Q: A helical glutamate on the target, a KEOPS complex component, takes hydrogen bonds from both a strand and a loop of a 72-residue minibinder.

The target is: MEHRVSVMGVRGDCPFDRAVEHITSLGGEVILLNPLYVYGENHVLSAVMHAERAFANGTNRSKTFLTETIMYIAGERQAGRALKKMRPGSDSEPRVMVLFDIDDPKLGDLGLERDDSVVEGTPEKAEAMGLDTCGLDVTYDELALELVAMLDIEKV

The starting binder, our first template, is: MAEVRKLPRGYIEVEARDEEERERILDTFDKQRIAHYPDPKDPNKIIIPQSAKRLDRRYGVEEIKEILKPLE

Computed backbone of the complex, before any changes:
């Protein structure tokens, strides 16, 4: 993995633009995601690895690395659809925060508190993401990684 | 040569010996459009999933070994 990546859950009232400006001022990059469509840390890390490889190979579908990563997390081949799906429902609900190339996001300065249970998979998330074992002996964590991998294979 | 093994659930694990071999394997799977992901906890372990309803084919261990044979 080329980037230094941190995946965490956050709670608190913080406008999206303020969070982005804050993390950028510290030298990092940030993605804020609707937790309903995130199934654990490895789901996000796998998406990052796929986006890194897409850019290295020139097969990226979007202009920016952050949008490409969101497309892999979402399992959406169109950037607009991925952004719509992954957009947090509000600036006050729990969100998944993905940080790039930053050690300490200083969440207290944003009025945010870390809660990694927001990142963890749940039955509600599996349903929302359409994760179906189809009677096979696979885990939902494995199906989330498969969802990411299928983006490069699946026909539109 | 990378080790190729079947996992209990029918997934295929390909274990690269080093980063150079990992990159060649990933490139091969990309070019042949074989669904795969590196294990985020061990990037030299590349997993070929087998459960997605939309996969147009599933692979066996011997088939993957044959695909990788030119990299030897």

What is the evidence on its variants?

A: All structures and binding outcomes here are computed, not measured. Each variant is compared with the template, the best design so far. Swapped residues are the binder's, and the partners they touch are the target's.

Q: Ser51 hydrogen-bonds to that glutamate, Glu146, as does the backbone of Ala52, which rests against Glu146 and Met150. Do glycine in place of Ser51 and serine in place of Ala52 enhance affinity?

A: No, predicted affinity is diminished. Both backbones bond to Glu146, but position 52 loses its packing, a likely cost.

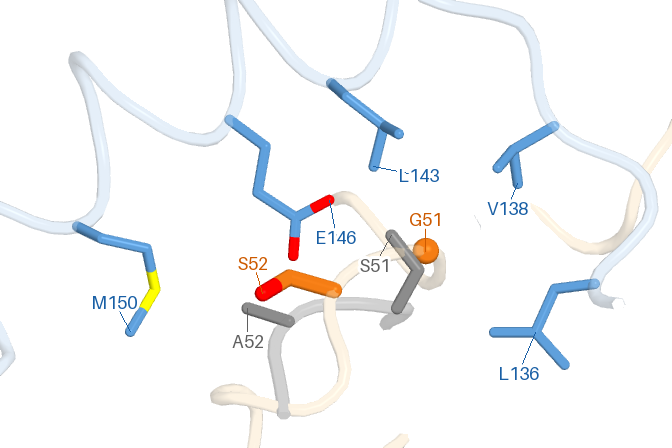
Gly51 and Ser52 near target Glu146 and Met150, with old side chains gray, new ones orange and target residues blue. Here and below, any dashes link polar atoms that lie close in one sampled model; the text goes by what most predictions agree on, which may be fewer bonds.

Q: Leu26 touches Arg53, and Pro40 lies against Asn42, Leu45 and Ser46. Do valine, isoleucine and tyrosine in place of Leu26, Pro40 and Ala52 reduce binding?

A: Yes, they reduce predicted binding. Val26 and Ile40 keep those partners, but Tyr52 leaves Glu146 and Met150 for Leu136, which may explain the drop.

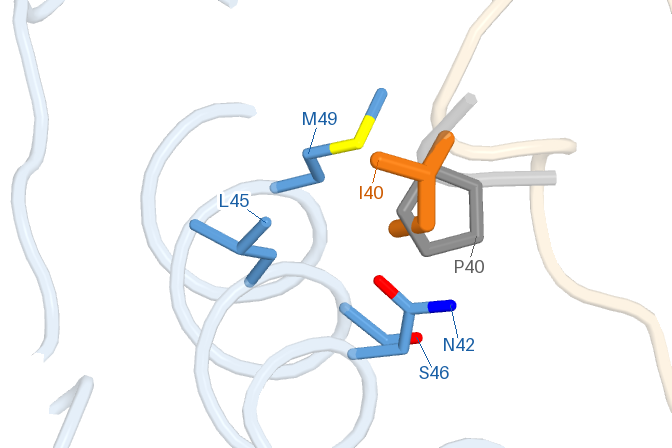
Isoleucine replacing Pro40, near target Asn42, Leu45 and Ser46.

Q: Briefly, what should serine in place of Ala52 do alone?

A: It is expected to diminish binding. The backbone bond survives while packing against Glu146 and Met150 goes, suggesting that alanine's nonpolar methyl suits this spot.

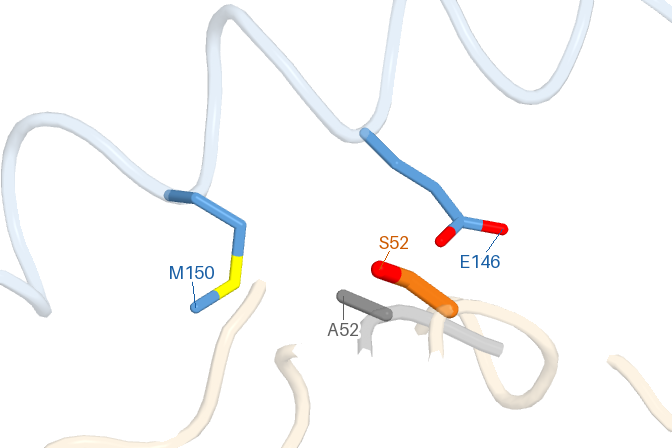
Serine replacing Ala52, near target Glu146 and Met150.

Q: Arg33 touches Ile153 and bonds to its backbone, while Tyr37 covers Leu145 and Ala149. Do tyrosine, isoleucine and arginine in place of Arg33, Tyr37 and Ala52 enhance affinity?

A: No, predicted affinity is greatly diminished. No reliable bound arrangement emerges, so contacts cannot say why.

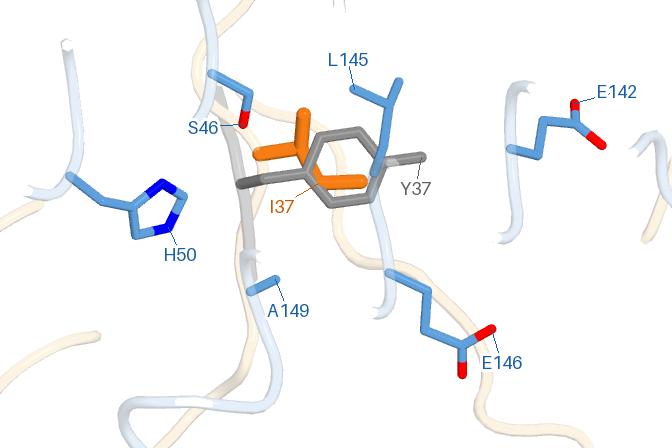
Isoleucine replacing Tyr37, with target Leu145 and Ala149.

Q: Do tyrosine in place of Arg33 and arginine in place of Pro40, at those same contacts, reduce binding?

A: Yes, predicted binding falls sharply. The binder's placement is uncertain, and neither swap can be singled out.

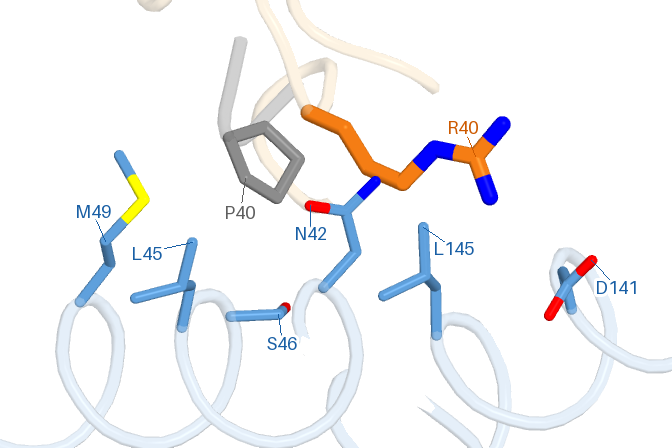
Arginine replacing Pro40, overlaid on the template's pose near target Asn42 and Leu45.

Q: Glu23 forms a salt bridge with Arg53. What is expected from isoleucine in place of Glu23 and arginine in place of Tyr37?

A: Binding is expected to diminish greatly. The bridge disappears, and Arg37 touches Leu145 but not Ala149. A charge probably suits that nonpolar patch poorly.

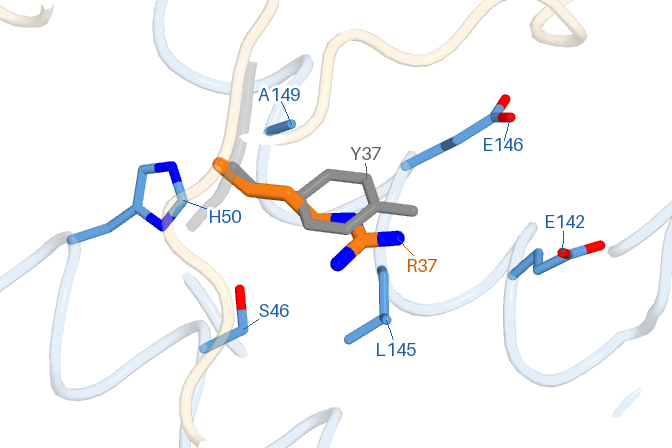
Arginine replacing Tyr37, near target Leu145 and Ala149.

Q: Arg9 contacts Asp137 and Val138 and pairs with Glu142, while Ala35 grazes Met150 and Ile153. Do serine, aspartate and valine in place of Arg9, Glu23 and Ala35 enhance affinity?

A: Yes, predicted affinity is enhanced, and this becomes the template. Val35 nestles against Ala149, Met150 and Ile153, and binder His36 gains a hydrogen bond to Arg53. These gains plausibly outweigh the salt bridges lost at positions 9 and 23.

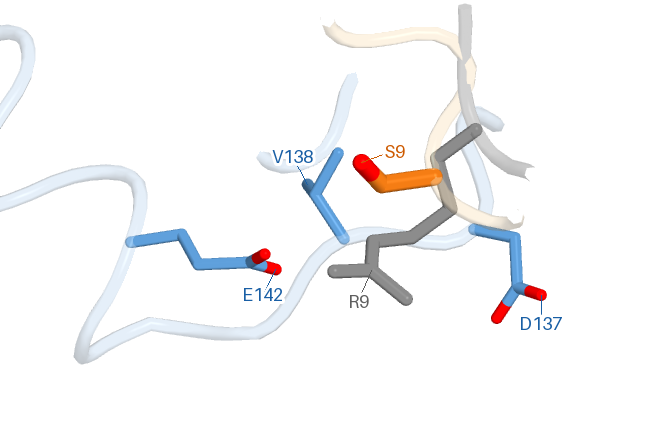
Serine replacing Arg9, near target Asp137, Val138 and Glu142.

Q: Pro49 leans on Glu146, and Ala52 now just brushes Leu136. Do serine in place of Pro49 and phenylalanine in place of Ala52 reduce binding?

A: Yes, modelled binding is reduced. Ser49 still meets Glu146 and Phe52 rests on Leu136, so the contacts offer no clear explanation.

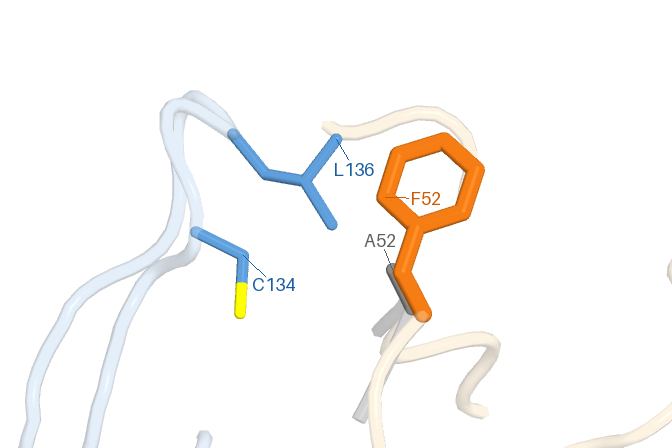
Phenylalanine replacing Ala52, near target Cys134 and Leu136.

Q: Pro8 grazes Asp137, Tyr11 touches Val138 and bonds to Glu146, and Arg58 has no lasting partner. What should arginine, asparagine and alanine in their respective places do?

A: Essentially no effect is expected, so the template stays. Arg8 forms a salt bridge with Asp137, perhaps offsetting Asn11, which scarcely reaches Val138.

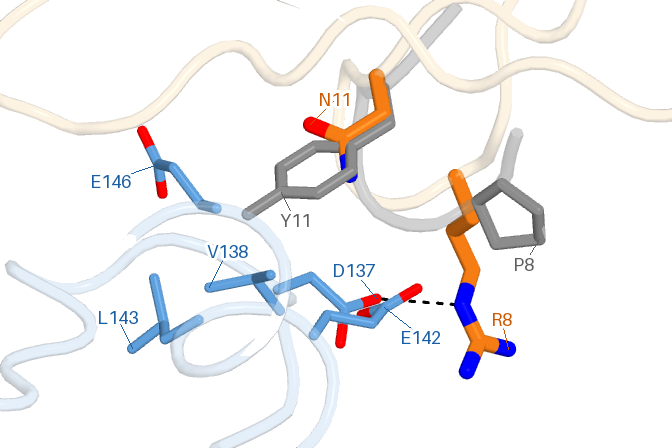
Arginine replacing Pro8 and asparagine replacing Tyr11, near target Asp137 and Val138.

Q: Tyr37 now touches Glu146 too. Do leucine in place of Tyr37 and tyrosine in place of Ala52 enhance affinity?

A: No, predicted affinity is much diminished. Tyr52 meets Leu136, and Leu37 keeps only Leu145 and Ala149. Binder Pro40 loses Ser46 and binder Pro43 loses Met49, suggesting that their loop sits less well.

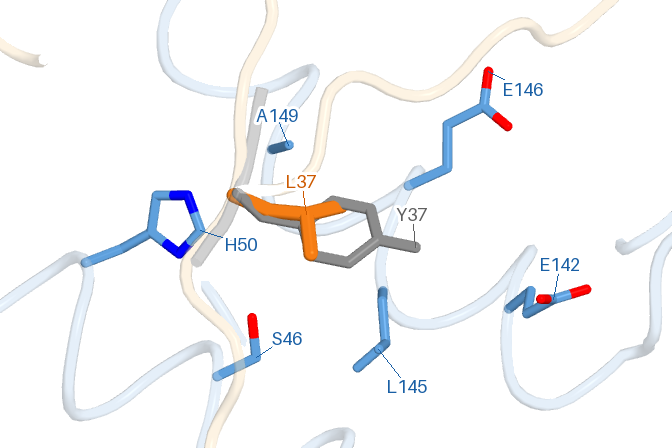
Leucine replacing Tyr37, near target Leu145, Glu146 and Ala149.

Q: Does phenylalanine in place of Tyr11, removing the hydroxyl that bonds to Glu146, reduce binding?

A: No, it increases predicted binding and joins the template. The ring lies against Val138, Glu142 and Glu146. Binder Ser9 gains bonds to Asp137 and Glu142, and the backbone of binder Gln50 bonds to Glu146. Losing the hydroxyl may free the glutamate to engage that loop.

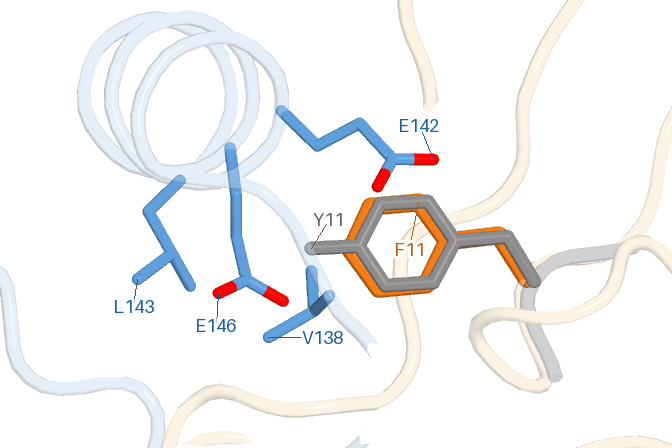
Phenylalanine replacing Tyr11, near target Val138, Glu142 and Glu146.

Q: Ala52 is back against Glu146 and Met150. What is expected from serine in its place here?

A: No appreciable effect is expected, and alanine stays. This time serine keeps both the packing and the backbone bond, so its cost seems to depend on its surroundings.

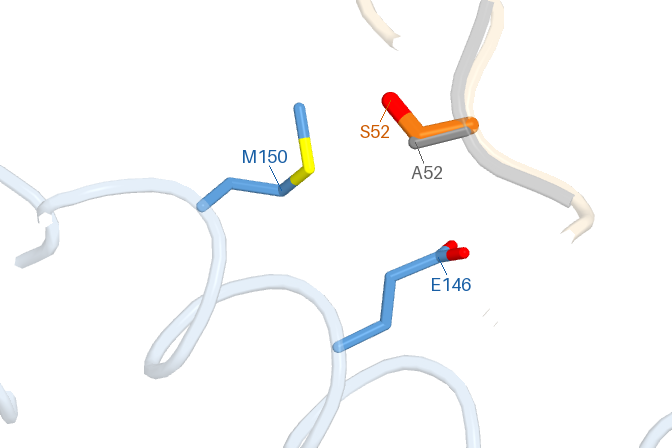
Serine replacing Ala52, beside target Glu146 and Met150.

Q: Ser9 contacts Asp137, Val138 and Glu142, and Asp30 pairs with Arg53. Do lysine, tryptophan and serine in place of Ser9, Asp30 and Pro40 enhance affinity?

A: No, predicted affinity drops steeply. Lys9 pairs with Glu142, but Trp30 trades the Arg53 salt bridge for Thr59 and Asp152, and Ser40 retains only Asn42. A looser hold on the helix bearing Arg53 is a plausible cause.

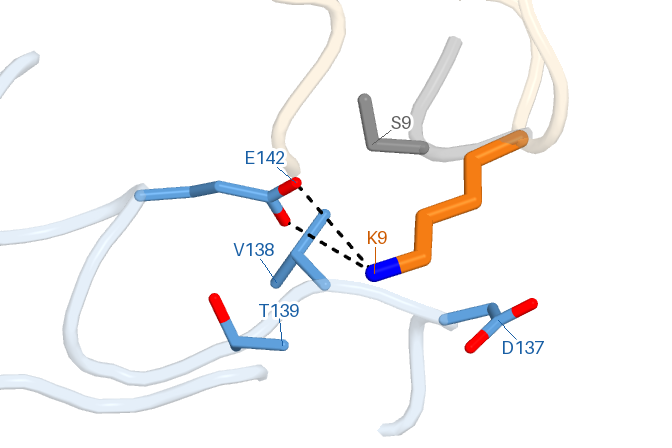
Lysine replacing Ser9, near target Asp137 and Glu142.

Q: Pro8 skims Asp137, while Pro49 touches Glu146 and Ser51 bonds to it. Do arginine, leucine and lysine in their respective places reduce binding?

A: Yes, predicted binding is greatly reduced. Arg8 touches Asp137 and Leu49 adds Ala149 and Met150, but Lys51 leaves Glu146 for Leu136, and binder Ser9 loses its hydrogen bonds. Extra packing apparently cannot replace those bonds.

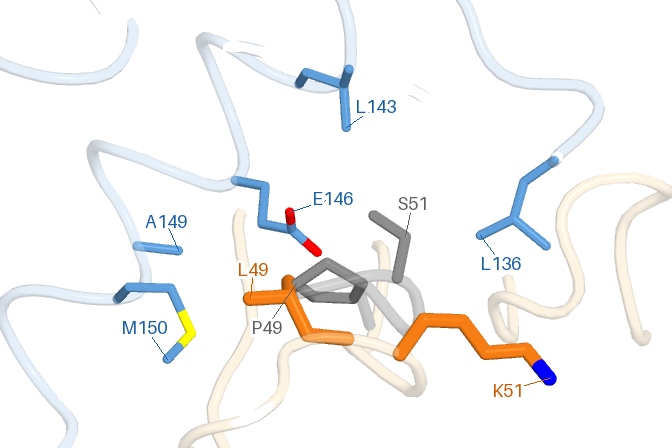
Leucine replacing Pro49 and lysine replacing Ser51, near target Leu136, Glu146 and Met150.

Q: Val35 covers Ala149, Met150 and Ile153, and Leu55 touches Met150. What should phenylalanine in place of each do, with glycine in place of Ser9?

A: Binding is expected to diminish greatly. Gly9 keeps only its Asp137 bond. Both rings reach Glu146, which loses its backbone bonds from binder Gln50 and Ala52, probably through crowding.

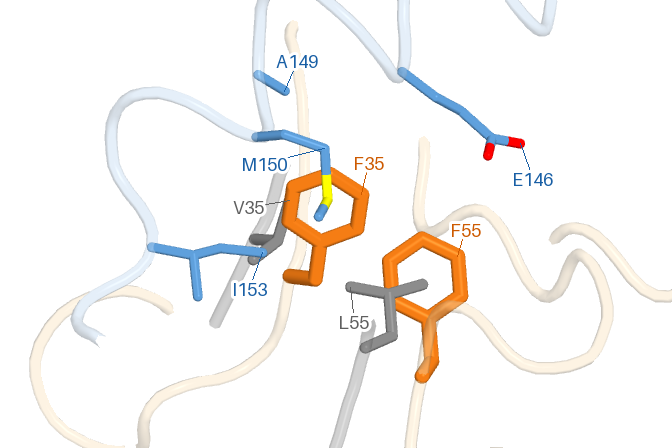
Phenylalanines replacing Val35 and Leu55, near target Glu146 and Met150.

Q: Ser51 bonds to Glu146 through side chain and backbone, and Asp56 has no stable contact. Do alanine in place of Ser51 and proline in place of Asp56 enhance affinity?

A: Yes, predicted affinity is enhanced, and both enter the template. Ala51 keeps the backbone bond, and Pro56 meets Ile153. Proline may add nonpolar contact and stiffen the loop, though neither swap is tested alone.

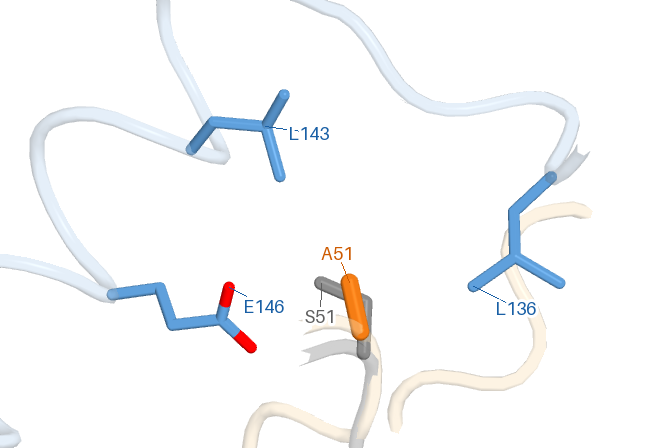
Alanine replacing Ser51, near target Leu136, Leu143 and Glu146.

Q: Lys41 pairs with target Glu41 and touches Asn42. Do glutamate in place of Lys41 and isoleucine in place of Ala52 reduce binding?

A: Yes, they reduce predicted binding. The new glutamate bonds to Asn42 but forfeits the salt bridge, and Ile52 loses Met150. Either loss could matter.

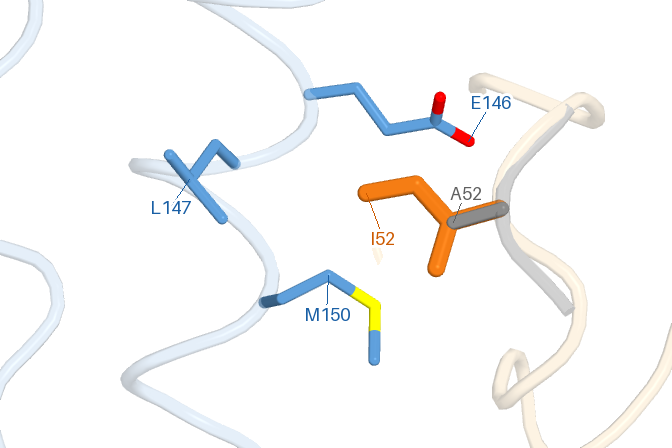
Isoleucine replacing Ala52, near target Glu146 and Met150.

Q: Ser9 now touches only Val138, and the Ala51 backbone bonds to Glu146. What is expected from arginine in place of Ser9 and isoleucine in place of Ala51?

A: Much weaker binding is expected. Arg9 pairs with Glu142 and Ile51 adds Leu136, Val138 and Leu143, yet binder Gln50 loses its Glu146 bond and binder Lys41 its salt bridge. The added bulk may shift the binder.

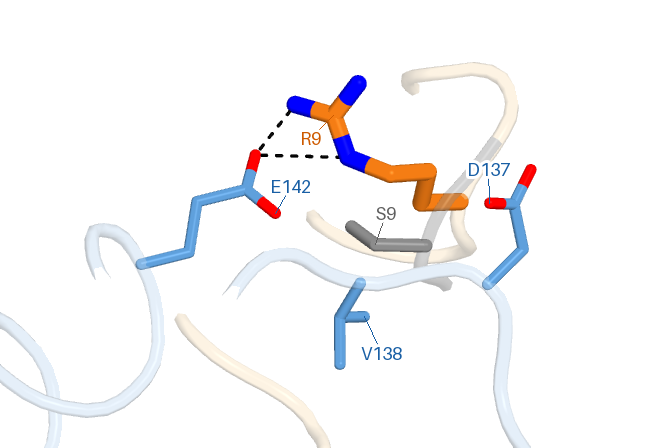
Arginine replacing Ser9, near target Asp137, Val138 and Glu142.

Q: Which design is best overall?

A: The template carrying Ser9, Phe11, Asp23, Val35, Ala51 and Pro56, which is predicted to bind far better than the start, with a confidently modelled interface.

Its sequence is: MAEVRKLPSGFIEVEARDEEERDRILDTFDKQRIVHYPDPKDPNKIIIPQAAKRLPRRYGVEEIKEILKPLE

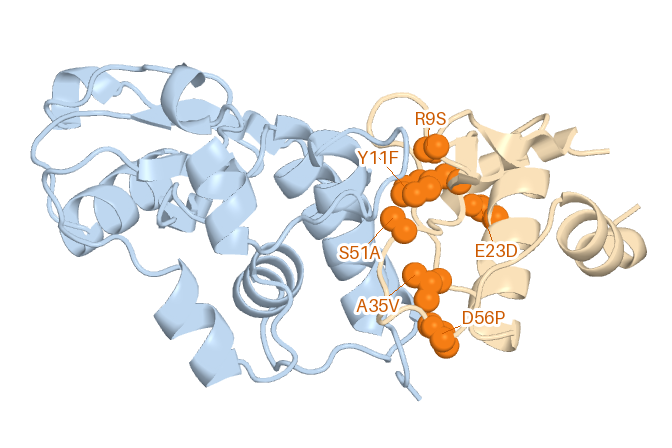
The final complex, with the target pale blue, the binder pale orange and changed side chains as orange spheres.

Q: What does this target want from a binder?

A: The predictions favor backbone hydrogen bonds from binder positions 50 to 52 to target Glu146, with small side chains at 51 and 52 and phenylalanine nearby at 11. Binder Val35, Tyr37, Leu55 and Pro56 cover the target's nonpolar Leu145, Ala149, Met150 and Ile153. Binder prolines 38, 40 and 43 gather around target Met49, flanked by salt bridges from Asp30 to target Arg53 and from Lys41 to target Glu41.

They disfavor bulk at binder positions 51 and 52, aromatic rings at 35 and 55 together, and replacing Tyr37 or Pro40. Most of those swaps come in combinations, so their individual effects remain inferences.